Refining a minibinder against an HNH nuclease domain-containing protein

Our target is an HNH nuclease domain-containing protein, or possibly one domain of it: MNNRKKRDNKLYSVTRKQAYERDNGQCVICGYRAEQCHHIVFRSQGGLSDLRNLACLCMQCHNQAHGVFAKEIRKHLLEEIEKRTDEYEKMQN

We start from this 66-residue minibinder: QEEEDQDILSFLQMIANTKNPEFKAFLIRLAIRFLNGEPEDYPARNLSPEVREKIREFLREELREQ

Co-folded model of the target and the binder:
Amino acid sequence: MNNRKKRDNKLYSVTRKQAYERDNGQCVICGYRAEQCHHIVFRSQGGLSDLRNLACLCMQCHNQAHGVFAKEIRKHLLEEIEKRTDEYEKMQN
Amino acid sequence: QEEEDQDILSFLQMIANTKNPEFKAFLIRLAIRFLNGEPEDYPARNLSPEVREKIREFLREELREQ
Repeated sequence: MNNRKKRDNKLYSVTRKQAYERDNGQCVICGYRAEQCHHIVFRSQGGLSDLRNLACLCMQCHNQAHGVFAKEIRKHLLEEIEKRTDEYEKMQN
Repeated sequence: QEEEDQDILSFLQMIANTKNPEFKAFLIRLAIRFLNGEPEDYPARNLSPEVREKIREFLREELREQ
């Protein structure tokens, strides 16, 4: 088992809950009920579980994030999540 | 190629279901650019004429003012 993966799993256990709170349990793309917490930069591509790399998505939008438009969706998600996380962190203070 | 066509049609359904107006507008613009042959990584030019027309018709409906 990789120590980096163990550290990331511990981080994810916290940041997944924060992402659901930040995103109000709703899919960031379509606004329906979120069904999973998506890694915007995929784990297979070295993406980690920092809050700014997480977006709540429904299953349909998650599938599209892995589809033909994955690169463009990733770019837009990173911009959207940056804005949401900035606002979320202001509320934590 | 048939799988790619289905991915595009599924993408249009995602646009129709998108409630966030800013994100919806982004997805619509992406679909329009795709039809105009701008994506380097996506072979939009290989879509069947029937599928391309369905995409155009969908976008006209989504952009129509009431």

The site on the target takes in a loop from Gln26 to Tyr32, a helical patch with Gln60, Cys61 and Gln64, and a stretch from Val68 and Phe69 to His76 and Leu77. The binder's first helix lies across the Gln64 patch, its second follows the stretch toward His76, and the loop between them meets target Cys30. Every structure and outcome here comes from computation, with nothing measured at the bench. We build each candidate on the best design so far and compare it with that design.

We begin with N17Q, at the end of the first helix, and N20R, in the loop that follows. The pair is favored by the calculation. Where Asn17 only rests on target Tyr32, Gln17 also reaches target Cys30 and hydrogen-bonds to Gln60. Asn20 hardly meets the target, whereas Arg20 hydrogen-bonds to its Gln26 and the backbone of Cys27 and Val28, despite the like charge of target Arg84 nearby. Longer polar side chains seem to bridge the gap, though we cannot divide the credit. We keep both.

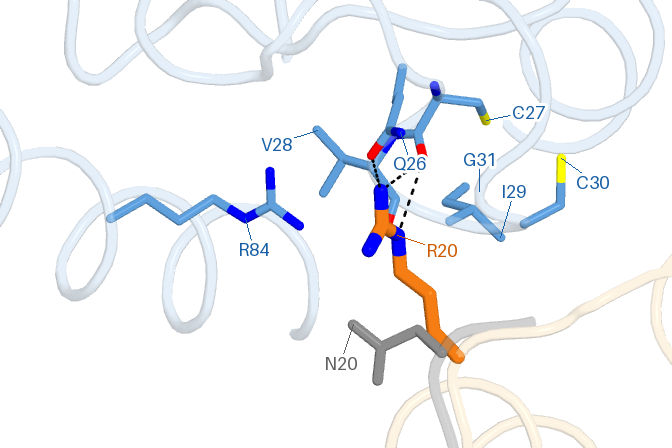
N20R, with the old side chain in gray, the new one in orange and target residues, including Gln26, Cys27, Val28 and Arg84, in blue. The close-ups each come from a single predicted structure, whose polar contacts are dashed; the text follows the consensus of the predictions, so the two can differ.

Next comes L30I, in the second helix, and it ranks lower. Leu30 lies against target Phe69 and Glu72. The isoleucine candidate cannot be placed reliably on the target, so we have no new contacts to compare. Perhaps branching next to the backbone suits this helical position poorly.

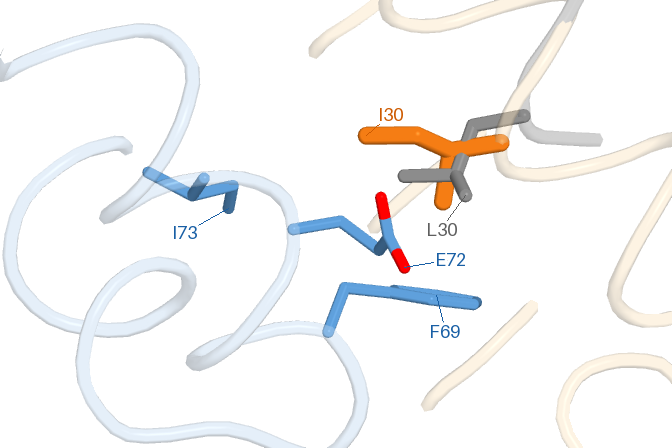
L30I beside target Phe69, Glu72 and Ile73.

With T18N, in the connecting loop, the design ranks higher. Thr18 touches target Cys30, and Asn18 keeps that contact while adding a hydrogen bond to the backbone of target Ile29. Binder Gln17 gains a backbone hydrogen bond to target Tyr32, although binder Arg20 loses its bond to target Val28. An amide appears well matched to the exposed backbone here, and we carry Asn18 forward.

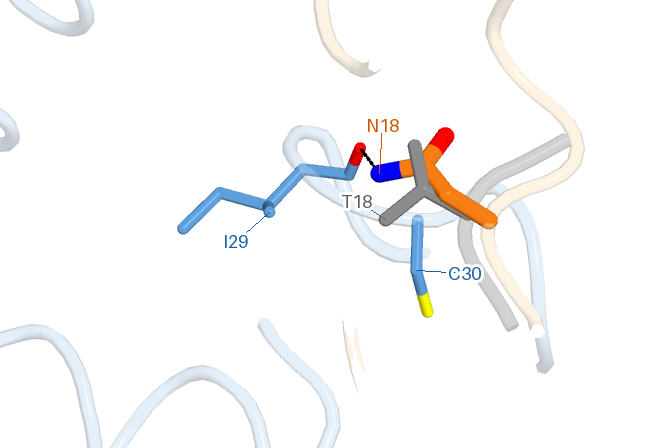
T18N next to target Ile29 and Cys30.

L30I now returns on this updated design and is strongly disfavored. Again, leucine's contacts with target Phe69 and Glu72 give way to a complex too uncertain to interpret. Since the two side chains are equal in size and both hydrophobic, shape or helix preference is the likelier cause. Leu30 stays.

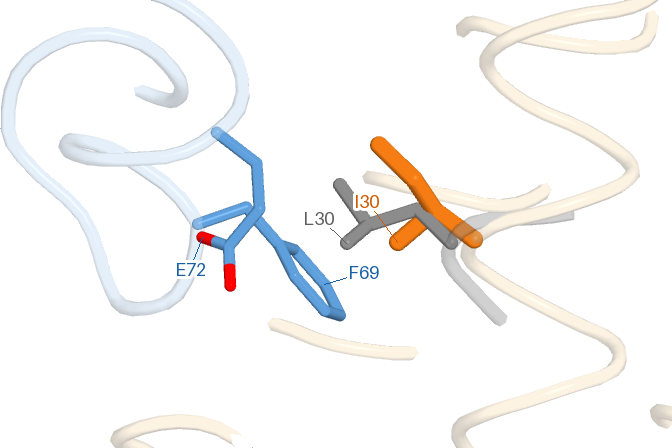
L30I with target Phe69 and Glu72.

The next candidate combines S10D and F11L in the first helix with F26Q in the second, and it is predicted to bind more weakly. Position 10 only grazes target Gln64 either way. Leu11 retains target Phe69 but lets go of Gln64, and Gln26 retains target His76 but loses Glu72 and Ile73. Removing two broad rings probably thins the packing, though no single substitution can take the blame.

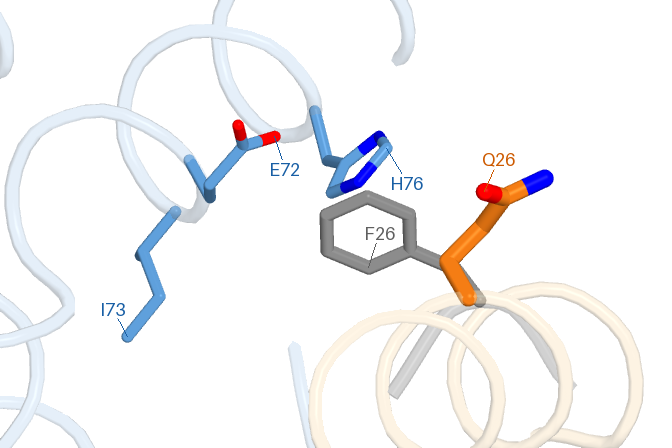
F26Q facing target Glu72, Ile73 and His76.

Moving to the loop after the second helix, we try P39I, which the calculation favors. Pro39 scarcely reaches target Glu72, while Ile39 settles against it, and binder Phe26 gives up its own contact there. A glutamate has a nonpolar stem that isoleucine may cover well, and removing proline may also free the loop to adjust. Ile39 joins the design.

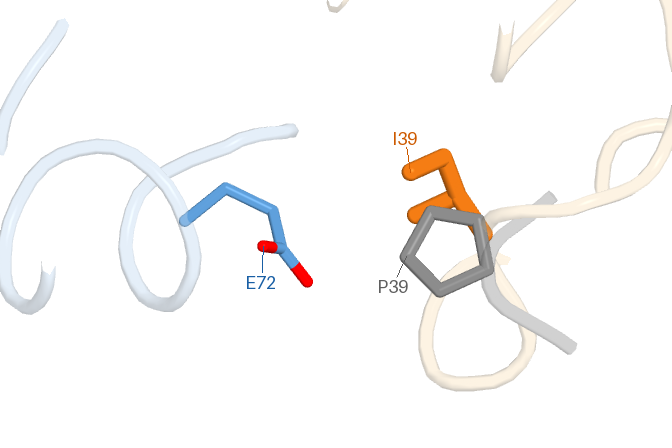
P39I alongside target Glu72.

M14V, K19R and I32F arrive together, and the candidate is predicted to bind more tightly. In the first helix, Val14 touches target Gln60, where methionine touches Cys61 and Gln64. In the loop, Arg19 preserves the backbone-to-backbone hydrogen bond with target Cys30 and adds a hydrogen bond to Tyr32. Position 32, in the second helix, has no lasting target contact before or after. The added bond is a plausible contributor, but the effects are not separated, and all three substitutions go forward.

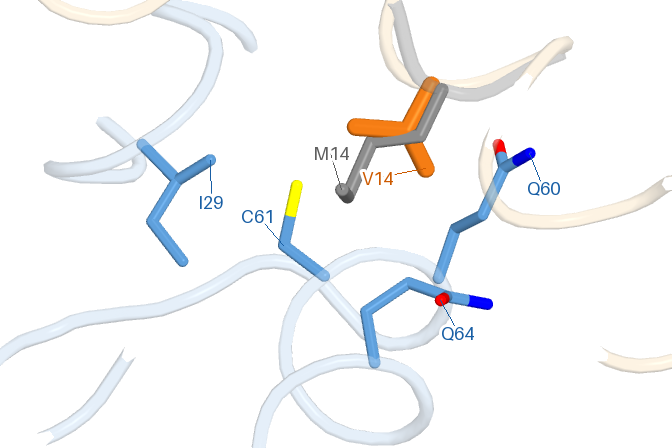
M14V among target Ile29, Gln60, Cys61 and Gln64.

Now take E4M, F11P and R19P, a combination that ranks far lower. Position 4 remains off the interface. Pro11 trades target Gln64 for Val68, and Pro19 loses the hydrogen bonds to target Cys30 and Tyr32. The whole binder shifts, and its Asn18 comes away from target Ile29 and Cys30. Proline lacks a backbone amide hydrogen, so it could disturb both the first helix and the loop pairing.

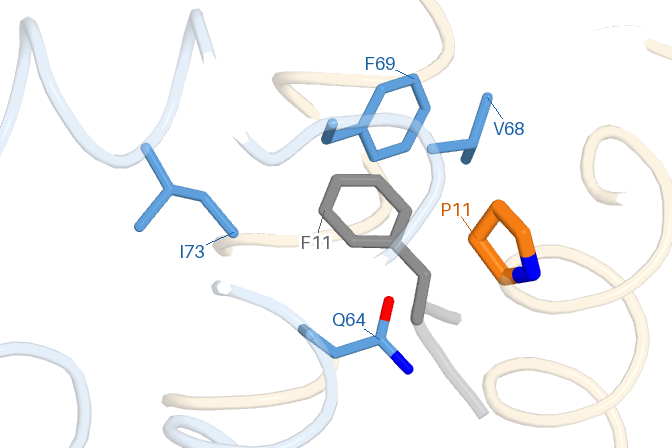
F11P near target Gln64, Val68, Phe69 and Ile73.

Pairing N18S with F26A gives much weaker predicted binding. Ser18 makes the same contacts as asparagine, including the hydrogen bond to the backbone of target Ile29. Ala26 still touches target His76 but cannot reach Ile73, and binder Phe23 and Ile39 lose packing too. The contacts point toward the missing ring, although this pair cannot clear the serine.

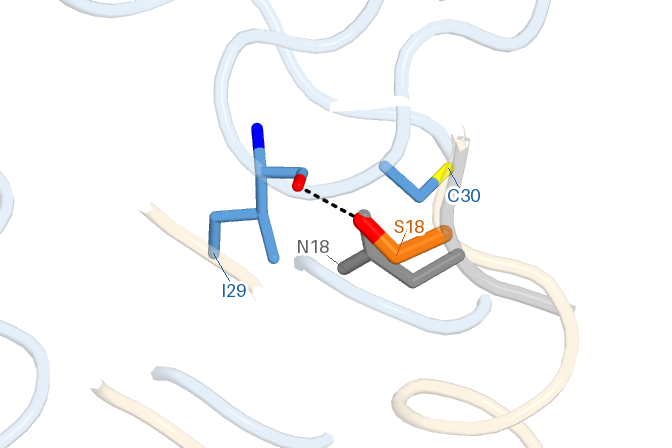
N18S beside target Ile29 and Cys30.

F34H, in the second helix, is heavily disfavored by the calculation. Both rings touch target Phe69, so the direct contact does not explain the drop. Around it, however, binder Ile8 and Tyr42 both lose their hold on that residue. We can infer that a more polar ring unsettles the hydrophobic cluster around target Phe69.

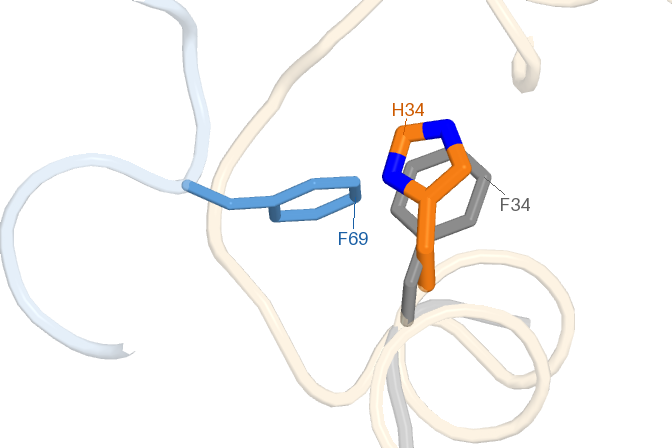
F34H with target Phe69.

Tried alone, E4M leaves the ranking about the same. Neither glutamate nor methionine engages the target steadily from this early position in the first helix. Elsewhere, binder Arg20 exchanges hydrogen bonds to target Gln26 and Cys27 for a salt bridge with Glu80. We keep Glu4, and the result suggests that one or both prolines account for the drop in the earlier combination.

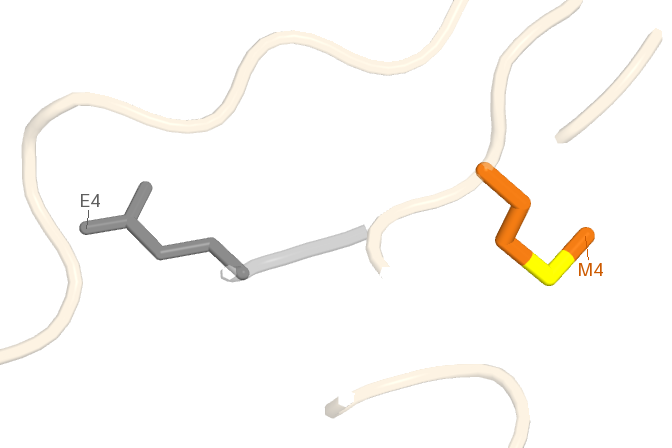
E4M, with the old binder laid onto the new pose and no target residue close enough to draw.

Back in the second helix, F26H ranks far below the best design so far. Phe26 spans target Ile73 and His76, while histidine touches only His76. Binder Ile39 also loses target Glu72, and binder Tyr42 loses target Phe69. A flat ring alone seems insufficient here, perhaps because Ile73 calls for a larger, less polar partner.

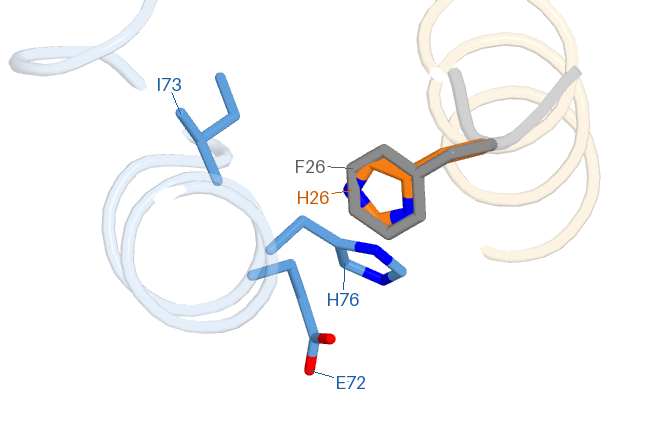
F26H opposite target Glu72, Ile73 and His76.

One position along, L27T is predicted to bind far more weakly. Leu27 merely brushes target Ile29, and Thr27 makes no steady contact, a small direct change for so large an effect. But binder Arg20, Phe23 and Tyr42 lose interactions with target Val28, Leu77 and Phe69, respectively. Leucine may support the binder's own fold in a way that the smaller, polar threonine cannot.

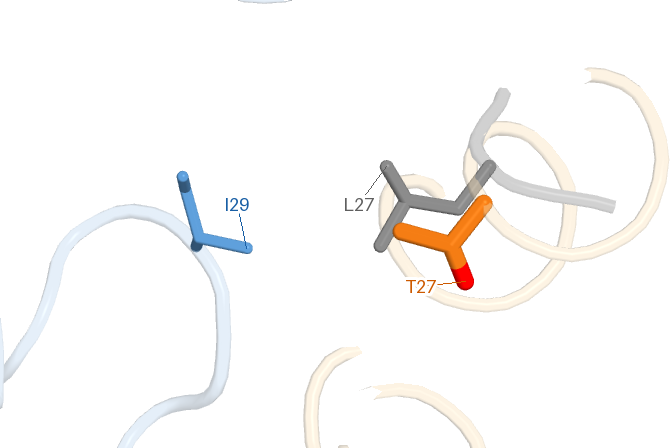
L27T near target Ile29.

What about R19P by itself? The calculation strongly disfavors it. Arg19 hydrogen-bonds to the backbone of target Cys30 and to Tyr32, whereas Pro19 has no stable contact. Its binder neighbors suffer as well: Asn18 loses target Ile29 and Cys30, and Arg20 loses target Cys30. This proline is damaging without the other, probably because it restricts the loop and cannot donate a backbone hydrogen bond.

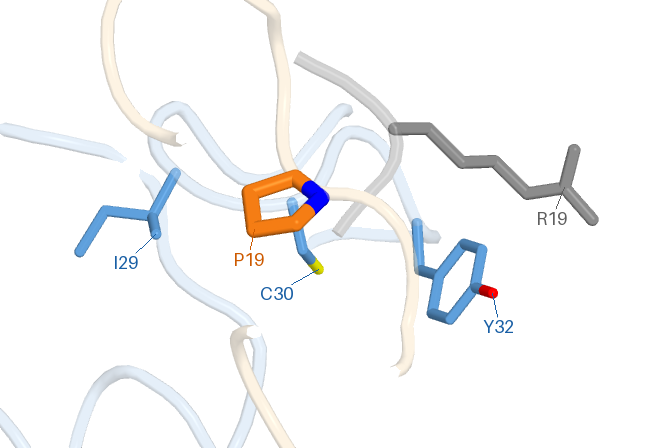
R19P with target Ile29, Cys30 and Tyr32.

Y42F, in the loop beyond the second helix, is neither favored nor disfavored to any clear degree. Both rings lie against target Val68 and Phe69. The tyrosine makes hydrogen bonds to the target in the starting design but none by this stage, which may be why its hydroxyl is dispensable. Tyr42 remains.

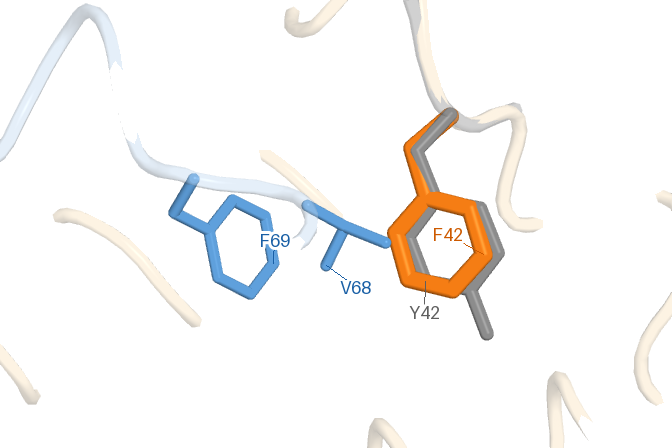
Y42F against target Val68 and Phe69.

With F26L, predicted binding is much weaker. Leu26 keeps target His76 and loses Ile73, just as alanine, histidine and glutamine do, and binder Phe23, Ile39 and Tyr42 each give up a contact. Because leucine is hydrophobic too, this position seems to need the reach and shape of phenylalanine as well as its nonpolar character.

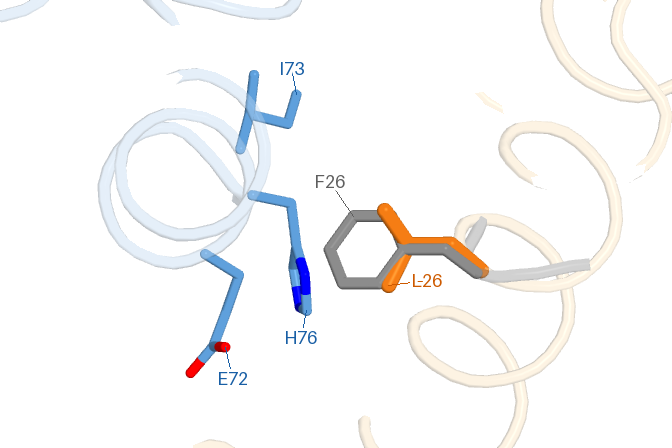
F26L beside target Glu72, Ile73 and His76.

Near the start of the second helix, F23H ranks about level with the best design so far. Phe23 nestles among target Val28, Ile29, His76 and Leu77. His23 loses Leu77 but touches target Glu80 and hydrogen-bonds to His76 and the Val28 backbone. These polar partners may make up for the lost packing, an exchange that histidine does not achieve at binder positions 26 or 34. We stay with Phe23.

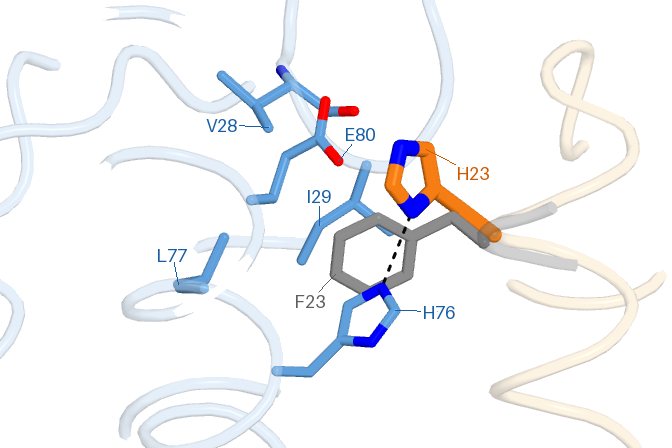
F23H among target Val28, Ile29, His76, Leu77 and Glu80.

A31G, also in the second helix, ranks higher. Neither alanine nor glycine has a steady target contact, so local contacts do not explain the result. Farther away, binder Ser10 gains hydrogen bonds to target Gln60 and Gln64, and binder Asp7 gains a backbone bond to Gln64, while binder Tyr42 leaves target Phe69. Glycine usually destabilizes a helix, but here it may let the helices settle differently. We keep it.

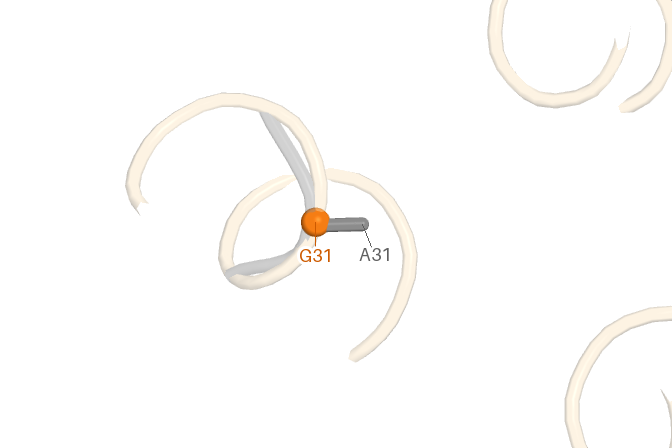
A31G, with no target residue near enough to be drawn.

That gives us the best design overall, carrying M14V, N17Q, T18N, K19R, N20R, A31G, I32F and P39I. It ranks far above the start, and its interface is predicted with confidence. Its sequence is: QEEEDQDILSFLQVIAQNRRPEFKAFLIRLGFRFLNGEIEDYPARNLSPEVREKIREFLREELREQ

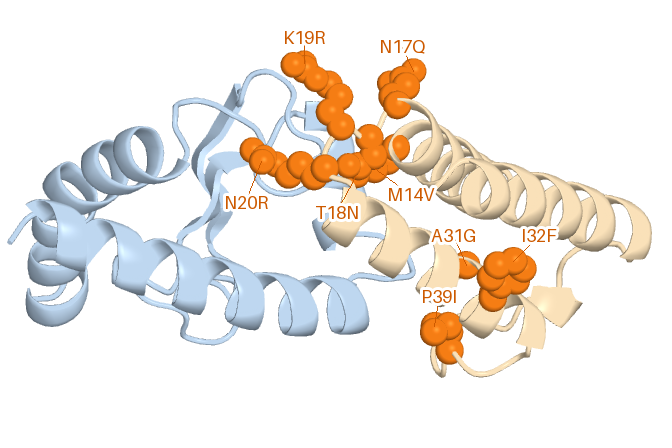
The whole final complex, with the target in pale blue, the binder in pale orange and the side chains that differ from the start as orange spheres.

So what does this target want? Along its loop from Gln26 to Tyr32, the predictions favor hydrogen-bonding partners: asparagine at binder position 18, a backbone at 19 that can pair with target Cys30, and long polar side chains at 17, 19 and 20, though those three enter only in combinations. Target Gln60 and Gln64 likewise find polar partners in binder Ser10 and Gln13.

Across the rest of the site, the predictions favor well-fitted hydrophobic side chains on the binder: phenylalanine at 26 against target Ile73 and His76, and leucine at 30, phenylalanine at 34 and isoleucine at 39 around target Phe69 and Glu72, with binder Leu27 apparently in support. Binder Phe11 belongs to this cluster too, but is never changed alone. There is more freedom at position 23, which accepts histidine, at 42, which accepts phenylalanine, and at 4, which accepts methionine. Glycine is favored at 31, for reasons that remain uncertain.

The predictions argue against proline at binder position 19, threonine at 27, isoleucine at 30, histidine at 34, and smaller or more polar replacements for the ring at 26.